Interviewer: The target is a DUF3887 domain-containing protein from Flavobacterium: MKKVLLLWFLLVGFNMAFAQNQMQKNAIENFTIQYNNNDFDKIYESFSPKMQSAYSKKYYFSFFATVKKSRGSLLSVQLVDYSEKAQKSRAQYTGHFEYGSAIIRITMNAQNQIIGIYIKKENLL

The starting nanobody, numbered sequentially along its chain, is: QVQLVESGGGLVQAGGSLRLSCAASGFAVRSANSAWYRQAPGKEREWVAAISKGSGITKYADSVKGRFTISRDNAKNTVYLQMNSLKPEDTAVYYCYVILTDIYWGQGTQVTVSA

Predicted structure:
Amino acid sequence: MKKVLLLWFLLVGFNMAFAQNQMQKNAIENFTIQYNNNDFDKIYESFSPKMQSAYSKKYYFSFFATVKKSRGSLLSVQLVDYSEKAQKSRAQYTGHFEYGSAIIRITMNAQNQIIGIYIKKENLL
Amino acid sequence: QVQLVESGGGLVQAGGSLRLSCAASGFAVRSANSAWYRQAPGKEREWVAAISKGSGITKYADSVKGRFTISRDNAKNTVYLQMNSLKPEDTAVYYCYVILTDIYWGQGTQVTVSA
């Protein structure tokens, strides 16, 4: 990690860009696959222990199943906002689903765990 | 084994047209959610268009609506992007994208639109 961070700083020093980090890129790709395949166990396994304890596993599965029933498959995402603060990252997307668009926001800690996930219909309001 | 091979890129003057092809093997294109993304130099890869498996529901980025059309030909196992009224801002490498049990990317095809 420190060696990778040092190399990253040396390479980025000439091309300062607020690019989405690789953990967040992996997270949205994994979510897309897992959501589309109804693999909600895998989504749940990516949560921090604190997030897992906030609601039952059944609650999270019902939430994703409800989104899947109303929105269909997630066809693509477009990053619309990204930030890092205090060892946490937040990526917000427009998610293009079969049956409309929704905001998808994923917050992650430094341990490659999801600590927040938010899916909100933007077209209906 | 899943493979995606893009073709149809090239150099074209503004206002011109190109059709990109994504020839697929190892799966049936009707059974996959497919999309096109593009990446201009120094920019993040951005979404362009998508087509859903089965029903073929299409979606487009605002920057290409009315100019680009995504489609597929199940008999040729190919996804297309018809690009009309091309602008210099459309210059990018275009990537085929497929969602199955995993996400698959093609190697990309260059589109260059000269003023």

Designer: Every structure and binding effect here is computed, not measured.

Interviewer: Round one is Asn33Asp+Ala50Arg. The binder's Asn33, in CDR1, rests against target Leu75, and Ala50, in CDR2, grazes target Leu75 and Ser76. Would this variant bind less well than the starting design?

Designer: Yes, much less well, by prediction. No reliable pose emerges. A long arginine may not fit where alanine sat, though either edit could be responsible.

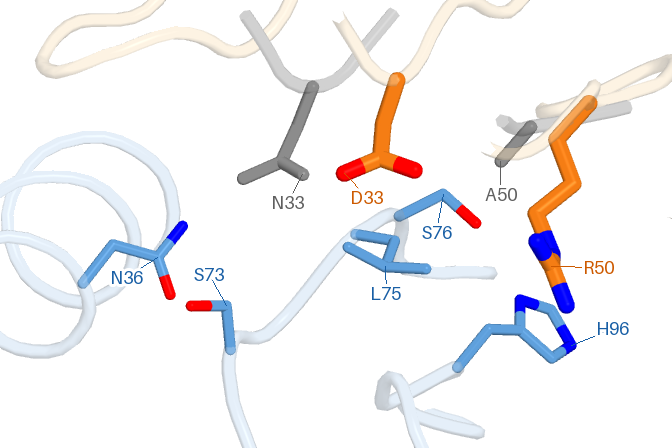
Asn33Asp+Ala50Arg near target Leu75, Ser76 and His96, with old side chains gray, new ones orange and target residues blue. Throughout, dashed lines are the polar contacts of just the one model drawn; the text goes by what most predictions agree on, which may be fewer bonds.

Interviewer: Next, Ser52Thr+Leu100Met. Ser52, in CDR2, lies against target Leu75 and Glu98, while Leu100, in CDR3, brushes target Asn37. Beneficial, detrimental or neutral?

Designer: Strongly detrimental, the prediction says. Both swaps look mild, yet the binder has no convincing placement, leaving no contacts to explain why.

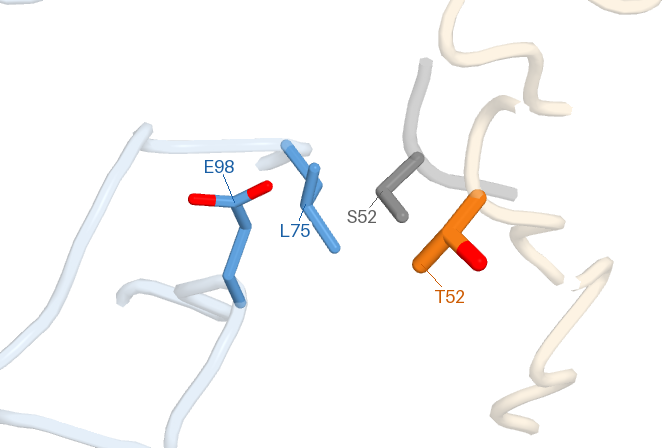
Ser52Thr beside target Leu75 and Glu98.

Interviewer: Lys53, in CDR2, only just reaches target Glu98. How does Lys53Tyr change affinity?

Designer: It probably lowers it, and the pose becomes uncertain. Losing a positive charge near that glutamate might matter, but the original contact is faint.

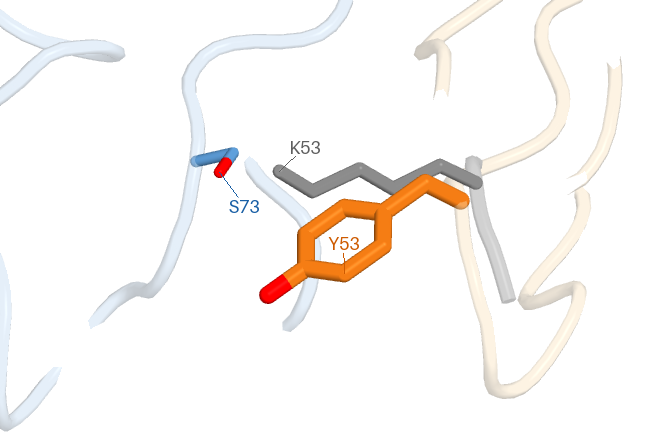
Lys53Tyr with target Ser73.

Interviewer: Does Ala50Thr, at the alanine that skims target Leu75 and Ser76, weaken binding?

Designer: No, it is predicted to strengthen it greatly. Thr50 packs against Leu75 and hydrogen-bonds to Ser76, so its methyl and hydroxyl seem well matched to that nonpolar and polar pair. Framework Glu44 also gains contacts with target Ala19 and Gln20, while CDR2 loses some packing on target Glu98 and Tyr99. This becomes the running best.

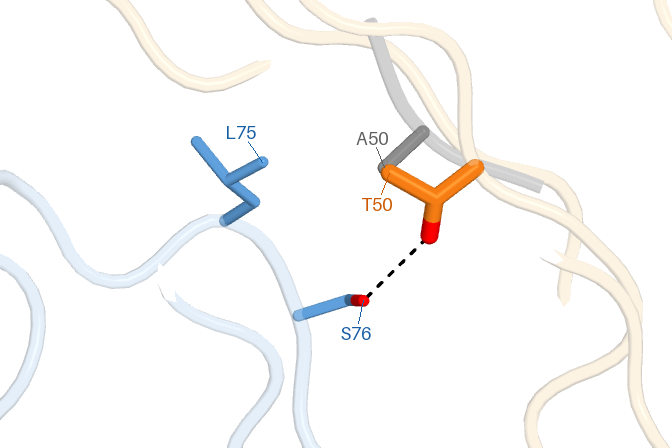
Ala50Thr beside target Leu75 and Ser76.

Interviewer: Now Tyr97Val+Ile103Arg, in CDR3. Tyr97 lightly touches target Thr32 and Leu75, and Ile103 sits on the target helix at Glu29, Thr32 and Ile33. Weaker or stronger?

Designer: Much weaker in the model, with no dependable pose. Arginine could in principle pair with Glu29, but it probably replaces isoleucine's compact packing poorly. Shrinking Tyr97 may also contribute.

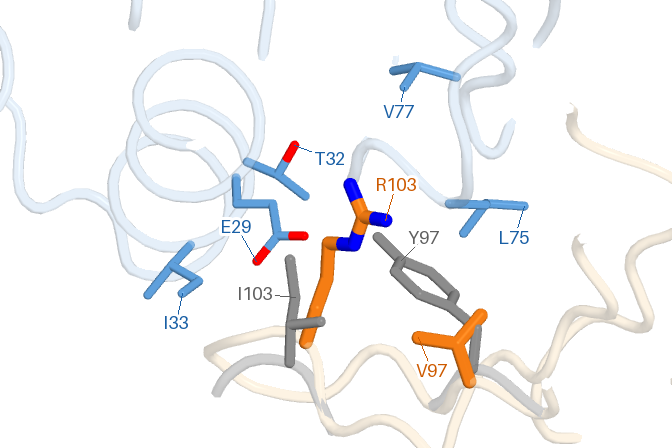
Tyr97Val+Ile103Arg laid onto the earlier pose, with target Glu29, Thr32, Ile33 and Leu75.

Interviewer: In the running best, Ser52 and Tyr97 both graze target Leu75. Would Ser52Gln+Tyr97Pro bind less well?

Designer: Yes, far less well, as computed. The binder docks differently, with Pro97 against Leu75 and Gln52 just reaching target Tyr99. Proline lacks a backbone NH and may disturb the strand leading into CDR3, but the edits aren't separated.

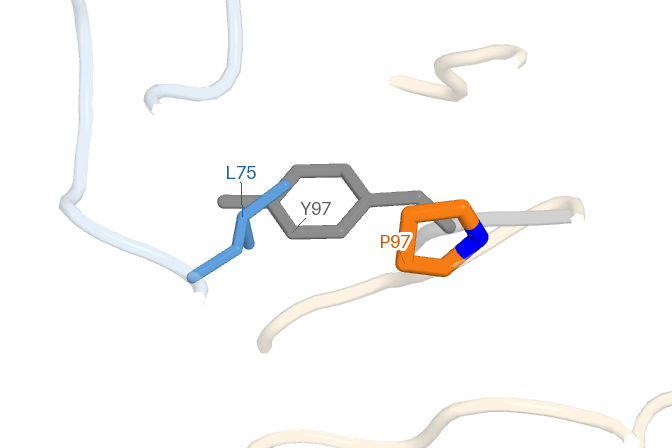
Tyr97Pro near target Leu75, with the old binder laid onto the new pose.

Interviewer: Asp102, in CDR3, has only a glancing contact with target Ile33. Choose a label for Asp102Trp: beneficial, detrimental or neutral.

Designer: Detrimental, by prediction. Trp102 does pack against Ile33, so the contacts don't account for the loss. The large ring may be awkward for this loop.

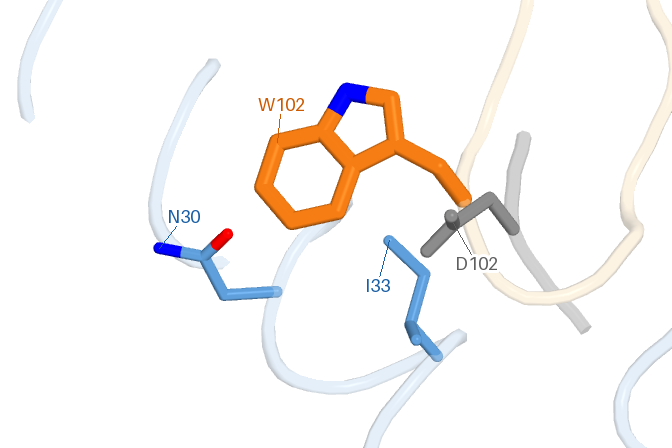
Asp102Trp beside target Asn30 and Ile33.

Interviewer: Asp102Val+Ile103His changes that aspartate and the isoleucine lying on target Glu29, Thr32 and Ile33. What happens to affinity?

Designer: It probably falls steeply, and no trustworthy pose is found. A flat, polar histidine may suit the helix less than isoleucine does, though valine's share is unknown.

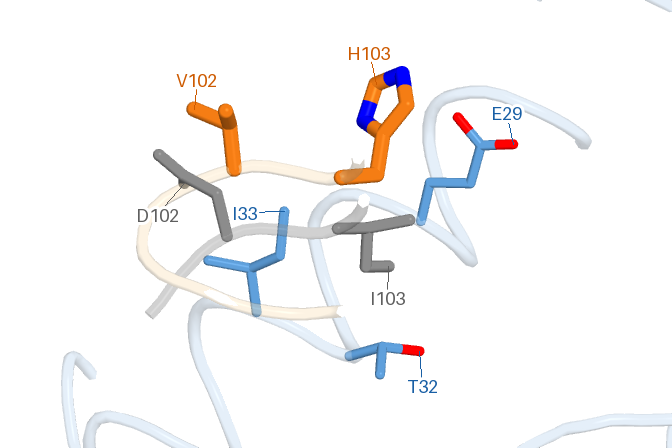
Asp102Val+Ile103His near target Glu29, Thr32 and Ile33.

Interviewer: Also in CDR3, Ile99 leans on target Leu75, and Thr101 makes a backbone hydrogen bond to target Asn37. Does Ile99Gly+Thr101Trp weaken binding?

Designer: Yes, severely, in the prediction. The binder shifts to another surface, where Trp101 packs against target residues including Ser83, Lys88 and Arg90, and Gly99 makes only faint contacts. Removing one side chain and adding a bulky one may undo the original fit.

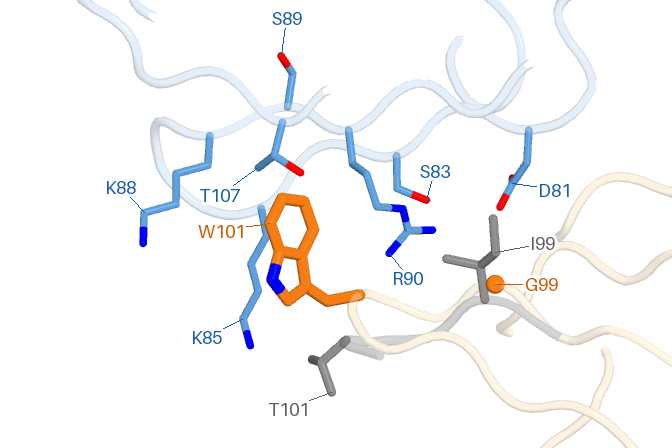
Ile99Gly+Thr101Trp near target Asp81, Ser83, Lys88 and Arg90, with the old binder laid onto the new pose.

Interviewer: Asn33Arg+Ser52Gly alters two neighbors of target Leu75, the asparagine packed against it and the serine brushing it. Weaker or stronger?

Designer: Predicted to be far weaker, without a settled pose. Arginine could crowd the leucine, or glycine could loosen CDR2; the pair doesn't tell us which.

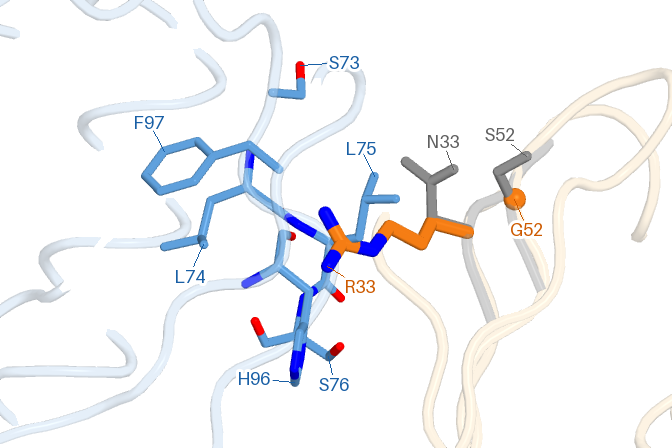
Asn33Arg+Ser52Gly laid onto the earlier pose, with target Leu75, Ser76 and His96.

Interviewer: Then Asn33Asp+Ile103Val, with Asn33 on target Leu75 and Ile103 on target Glu29, Thr32 and Ile33. Would it bind less well than the running best?

Designer: Yes, that is the prediction. Asp33 still meets Leu75, but Val103 no longer reaches Thr32, and the binder's Thr101 loses its backbone bond to target Asn37. The shorter valine is a plausible cause, though it isn't isolated here.

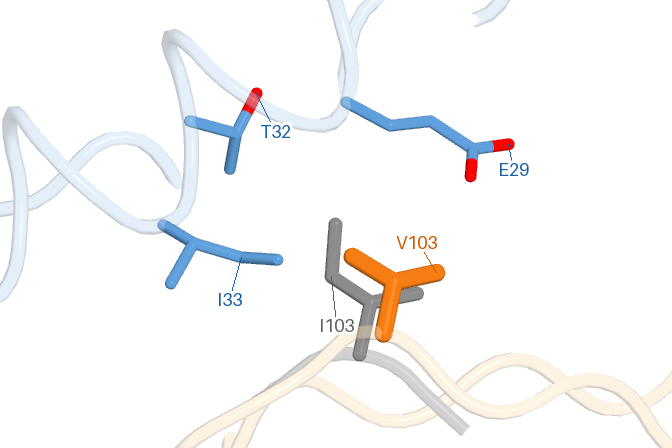
Ile103Val beside target Glu29, Thr32 and Ile33.

Interviewer: Thr50 packs against target Leu75 and hydrogen-bonds to target Ser76. Is Thr50Asn beneficial, detrimental or neutral?

Designer: The model says detrimental. Asn50 keeps the hydrogen bond but gives up the packing, suggesting that threonine's nonpolar contact with Leu75 is part of its advantage.

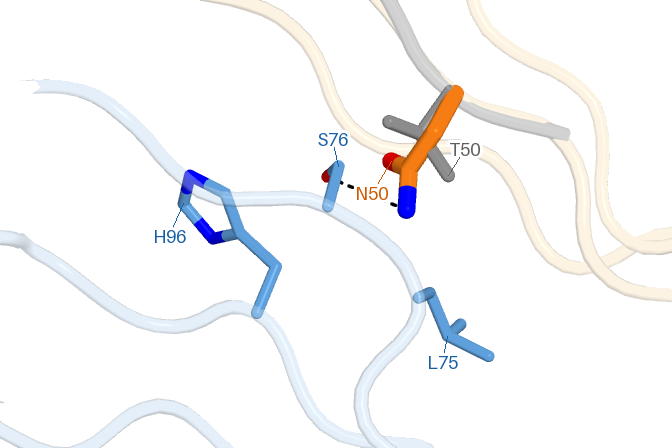
Thr50Asn near target Leu75, Ser76 and His96.

Interviewer: How does Thr101Ser+Ile103Thr change affinity? Thr101 has its backbone bond to target Asn37, and Ile103 covers its three helix residues.

Designer: It probably lowers it a lot. Ser101 merely brushes target Ile33 and Asn37. Thr103 gains a hydrogen bond to target Glu29 but loses Thr32. Elsewhere, the binder's Ile99 picks up Thr32 and its Glu44 stops packing on target Gln20. An exposed hydrogen bond may be poor compensation for these losses.

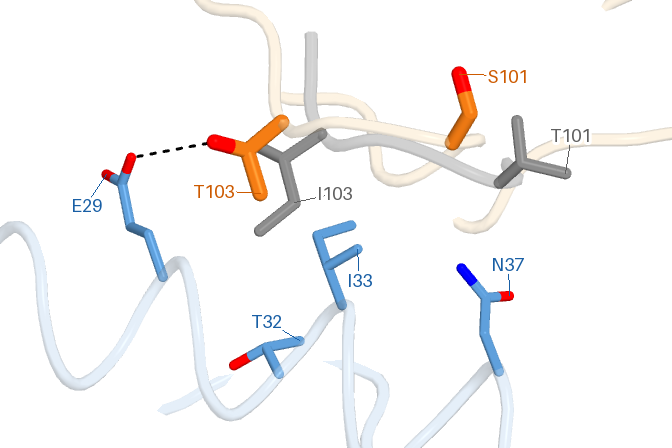
Thr101Ser+Ile103Thr near target Glu29, Thr32, Ile33 and Asn37.

Interviewer: Ile99Gln+Thr101Arg replaces the isoleucine against target Leu75 and the threonine whose backbone bonds to target Asn37. Does it weaken binding?

Designer: No, modelled binding strengthens. Gln99 keeps the Leu75 packing and adds hydrogen bonds to target Asn36 and the backbone of target Leu74 and Leu75. Arg101 loses the backbone bond and only skims target Ile33, Asn37 and Asp39. An amide that can both donate and accept hydrogen bonds looks well suited here, although neither edit appears alone. Both join Thr50 in the running best.

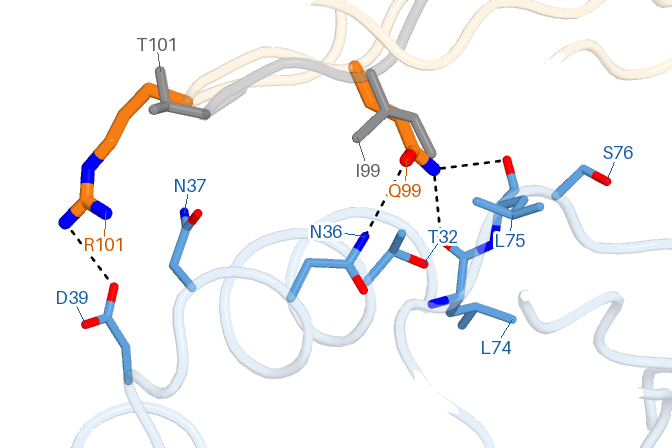
Ile99Gln+Thr101Arg near target Asn36, Asn37, Asp39, Leu74 and Leu75.

Interviewer: Now Ile103Val by itself, where the isoleucine still contacts target Glu29, Thr32 and Ile33. Weaker or stronger?

Designer: Weaker, as computed. Valine keeps Glu29 and Ile33 but again misses Thr32. With no second edit, this suggests that isoleucine's one extra carbon matters for covering the helix.

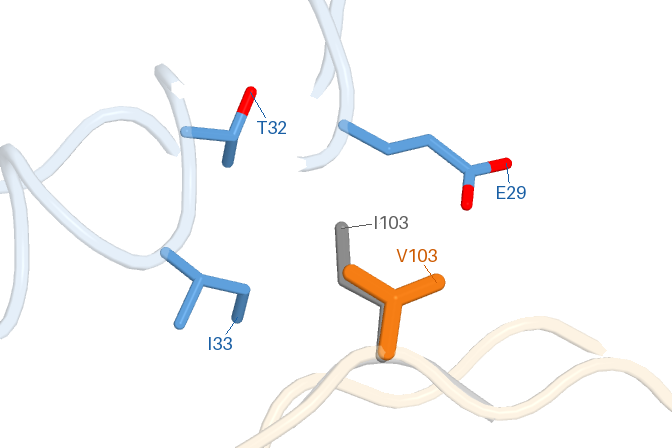
Ile103Val with target Glu29, Thr32 and Ile33.

Interviewer: Ser52 now packs against target Leu75. Would the Ser52Arg variant bind less well?

Designer: Yes, it is expected to bind much less well. Arg52 keeps Leu75 and forms a salt bridge with target Glu98, and the binder's Glu44 gains another with target Lys25, so the contacts don't explain it. Exposed salt bridges often contribute little, and this position may be sensitive to shape.

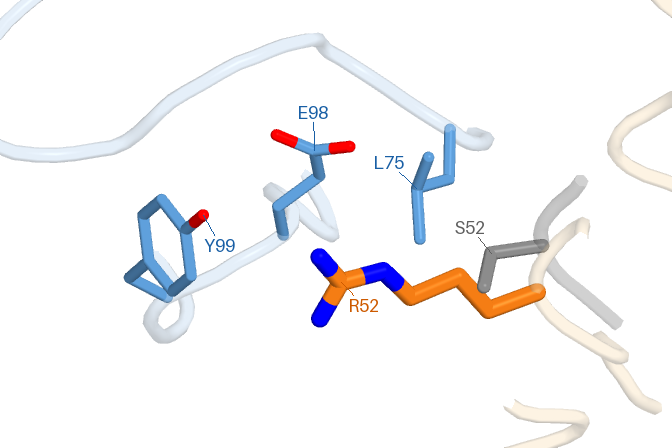
Ser52Arg near target Leu75, Glu98 and Tyr99.

Interviewer: Lys59, in CDR2, hydrogen-bonds to the backbone of target Phe97, and Ile103 remains on the helix. Which label fits Lys59Ile+Ile103Asn?

Designer: Heavily detrimental, by prediction, with no credible pose. Isoleucine's side chain cannot make that hydrogen bond, and asparagine offers little nonpolar surface to the helix. Either could be the cause.

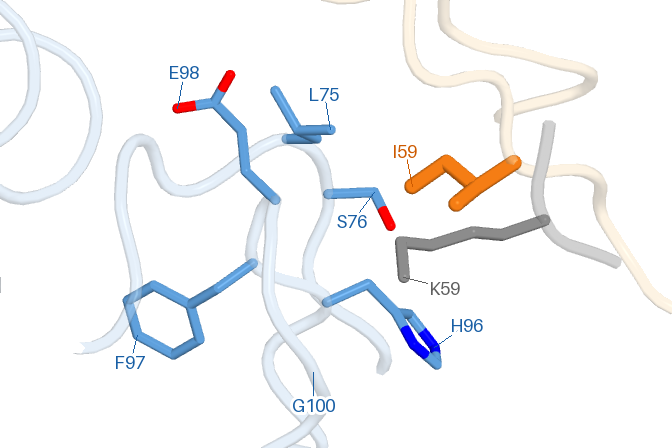
Lys59Ile near target His96, Phe97 and Glu98.

Interviewer: Gly54, in CDR2, has no lasting contact with the target. How does Gly54Arg change affinity?

Designer: It probably leaves it about unchanged. Arg54 finds no steady partner either, presumably staying in solvent. The running best keeps glycine.

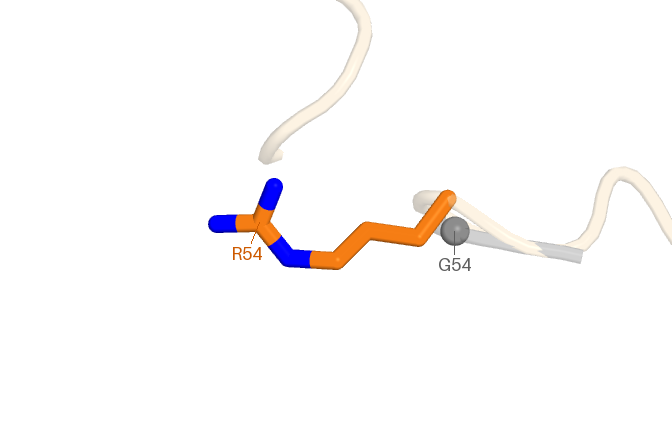
Gly54Arg with the old binder laid onto the new pose and no target residue close enough to draw.

Interviewer: Arg30, in CDR1, makes no consistent target contact, and Asp102 grazes target Ile33. Does Arg30Gly+Asp102Ile weaken binding?

Designer: No, predicted binding improves, and both edits are kept. Gly30 stays clear of the target, Ile102 still only grazes Ile33, and the binder's Gln99 loses its packing on target Leu75. The contacts don't explain the gain, and neither edit can take the credit alone.

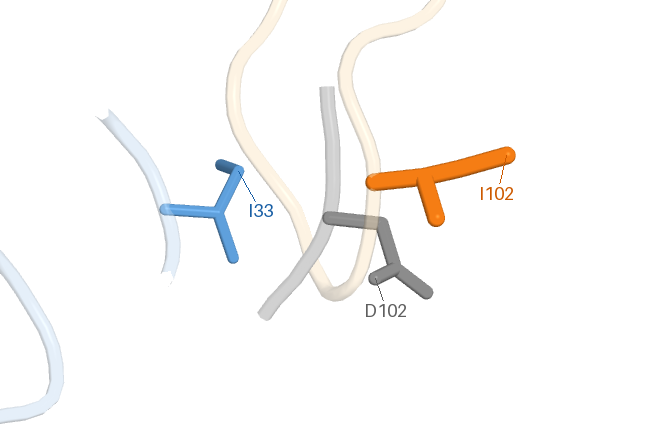
Asp102Ile beside target Ile33.

Interviewer: Which design is best overall?

Designer: The one carrying Arg30Gly+Ala50Thr+Ile99Gln+Thr101Arg+Asp102Ile. It has a confidently modelled interface and is predicted to bind far better than the start. Its sequence is: QVQLVESGGGLVQAGGSLRLSCAASGFAVGSANSAWYRQAPGKEREWVATISKGSGITKYADSVKGRFTISRDNAKNTVYLQMNSLKPEDTAVYYCYVQLRIIYWGQGTQVTVSA

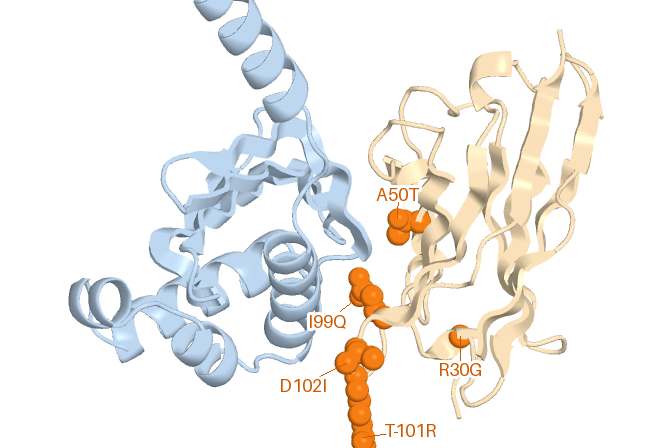
The final complex, with the target pale blue, the binder pale orange and side chains that differ from the start as orange spheres.

Interviewer: What does this target want from a binder?

Designer: The predictions favor a close fit around target Leu75 and Ser76. The binder's Asn33 and Ser52 pack against the leucine, and position 50 does best with threonine, which offers both packing and a hydrogen bond. Glutamine at 99, introduced alongside Arg101, links target Asn36 to the backbone of Leu74 and Leu75. On the helix, position 103 favors isoleucine, nonpolar and long enough to reach target Thr32.

Other binder residues complete the modelled interface. Tyr37 bonds to the backbone of target Val77, Trp47 engages Ser76, Gln78 and His96, Glu44 meets Ala19, Gln20 and Leu79, and Trp105 bonds to Glu29. These four are never varied, so their importance is inferred. Lys59 adds its bond to the backbone of target Phe97.

The predictions argue against arginine at 52, valine at 103, tryptophan at 102, tyrosine at 53 and trading Thr50 for asparagine. Every variant that replaces Ser52 or Ile103 fares worse, though most carry a second edit. They also discourage adding bulk or charge merely to gain a contact, since Trp102 and Arg52 both gain contacts while predicted binding falls.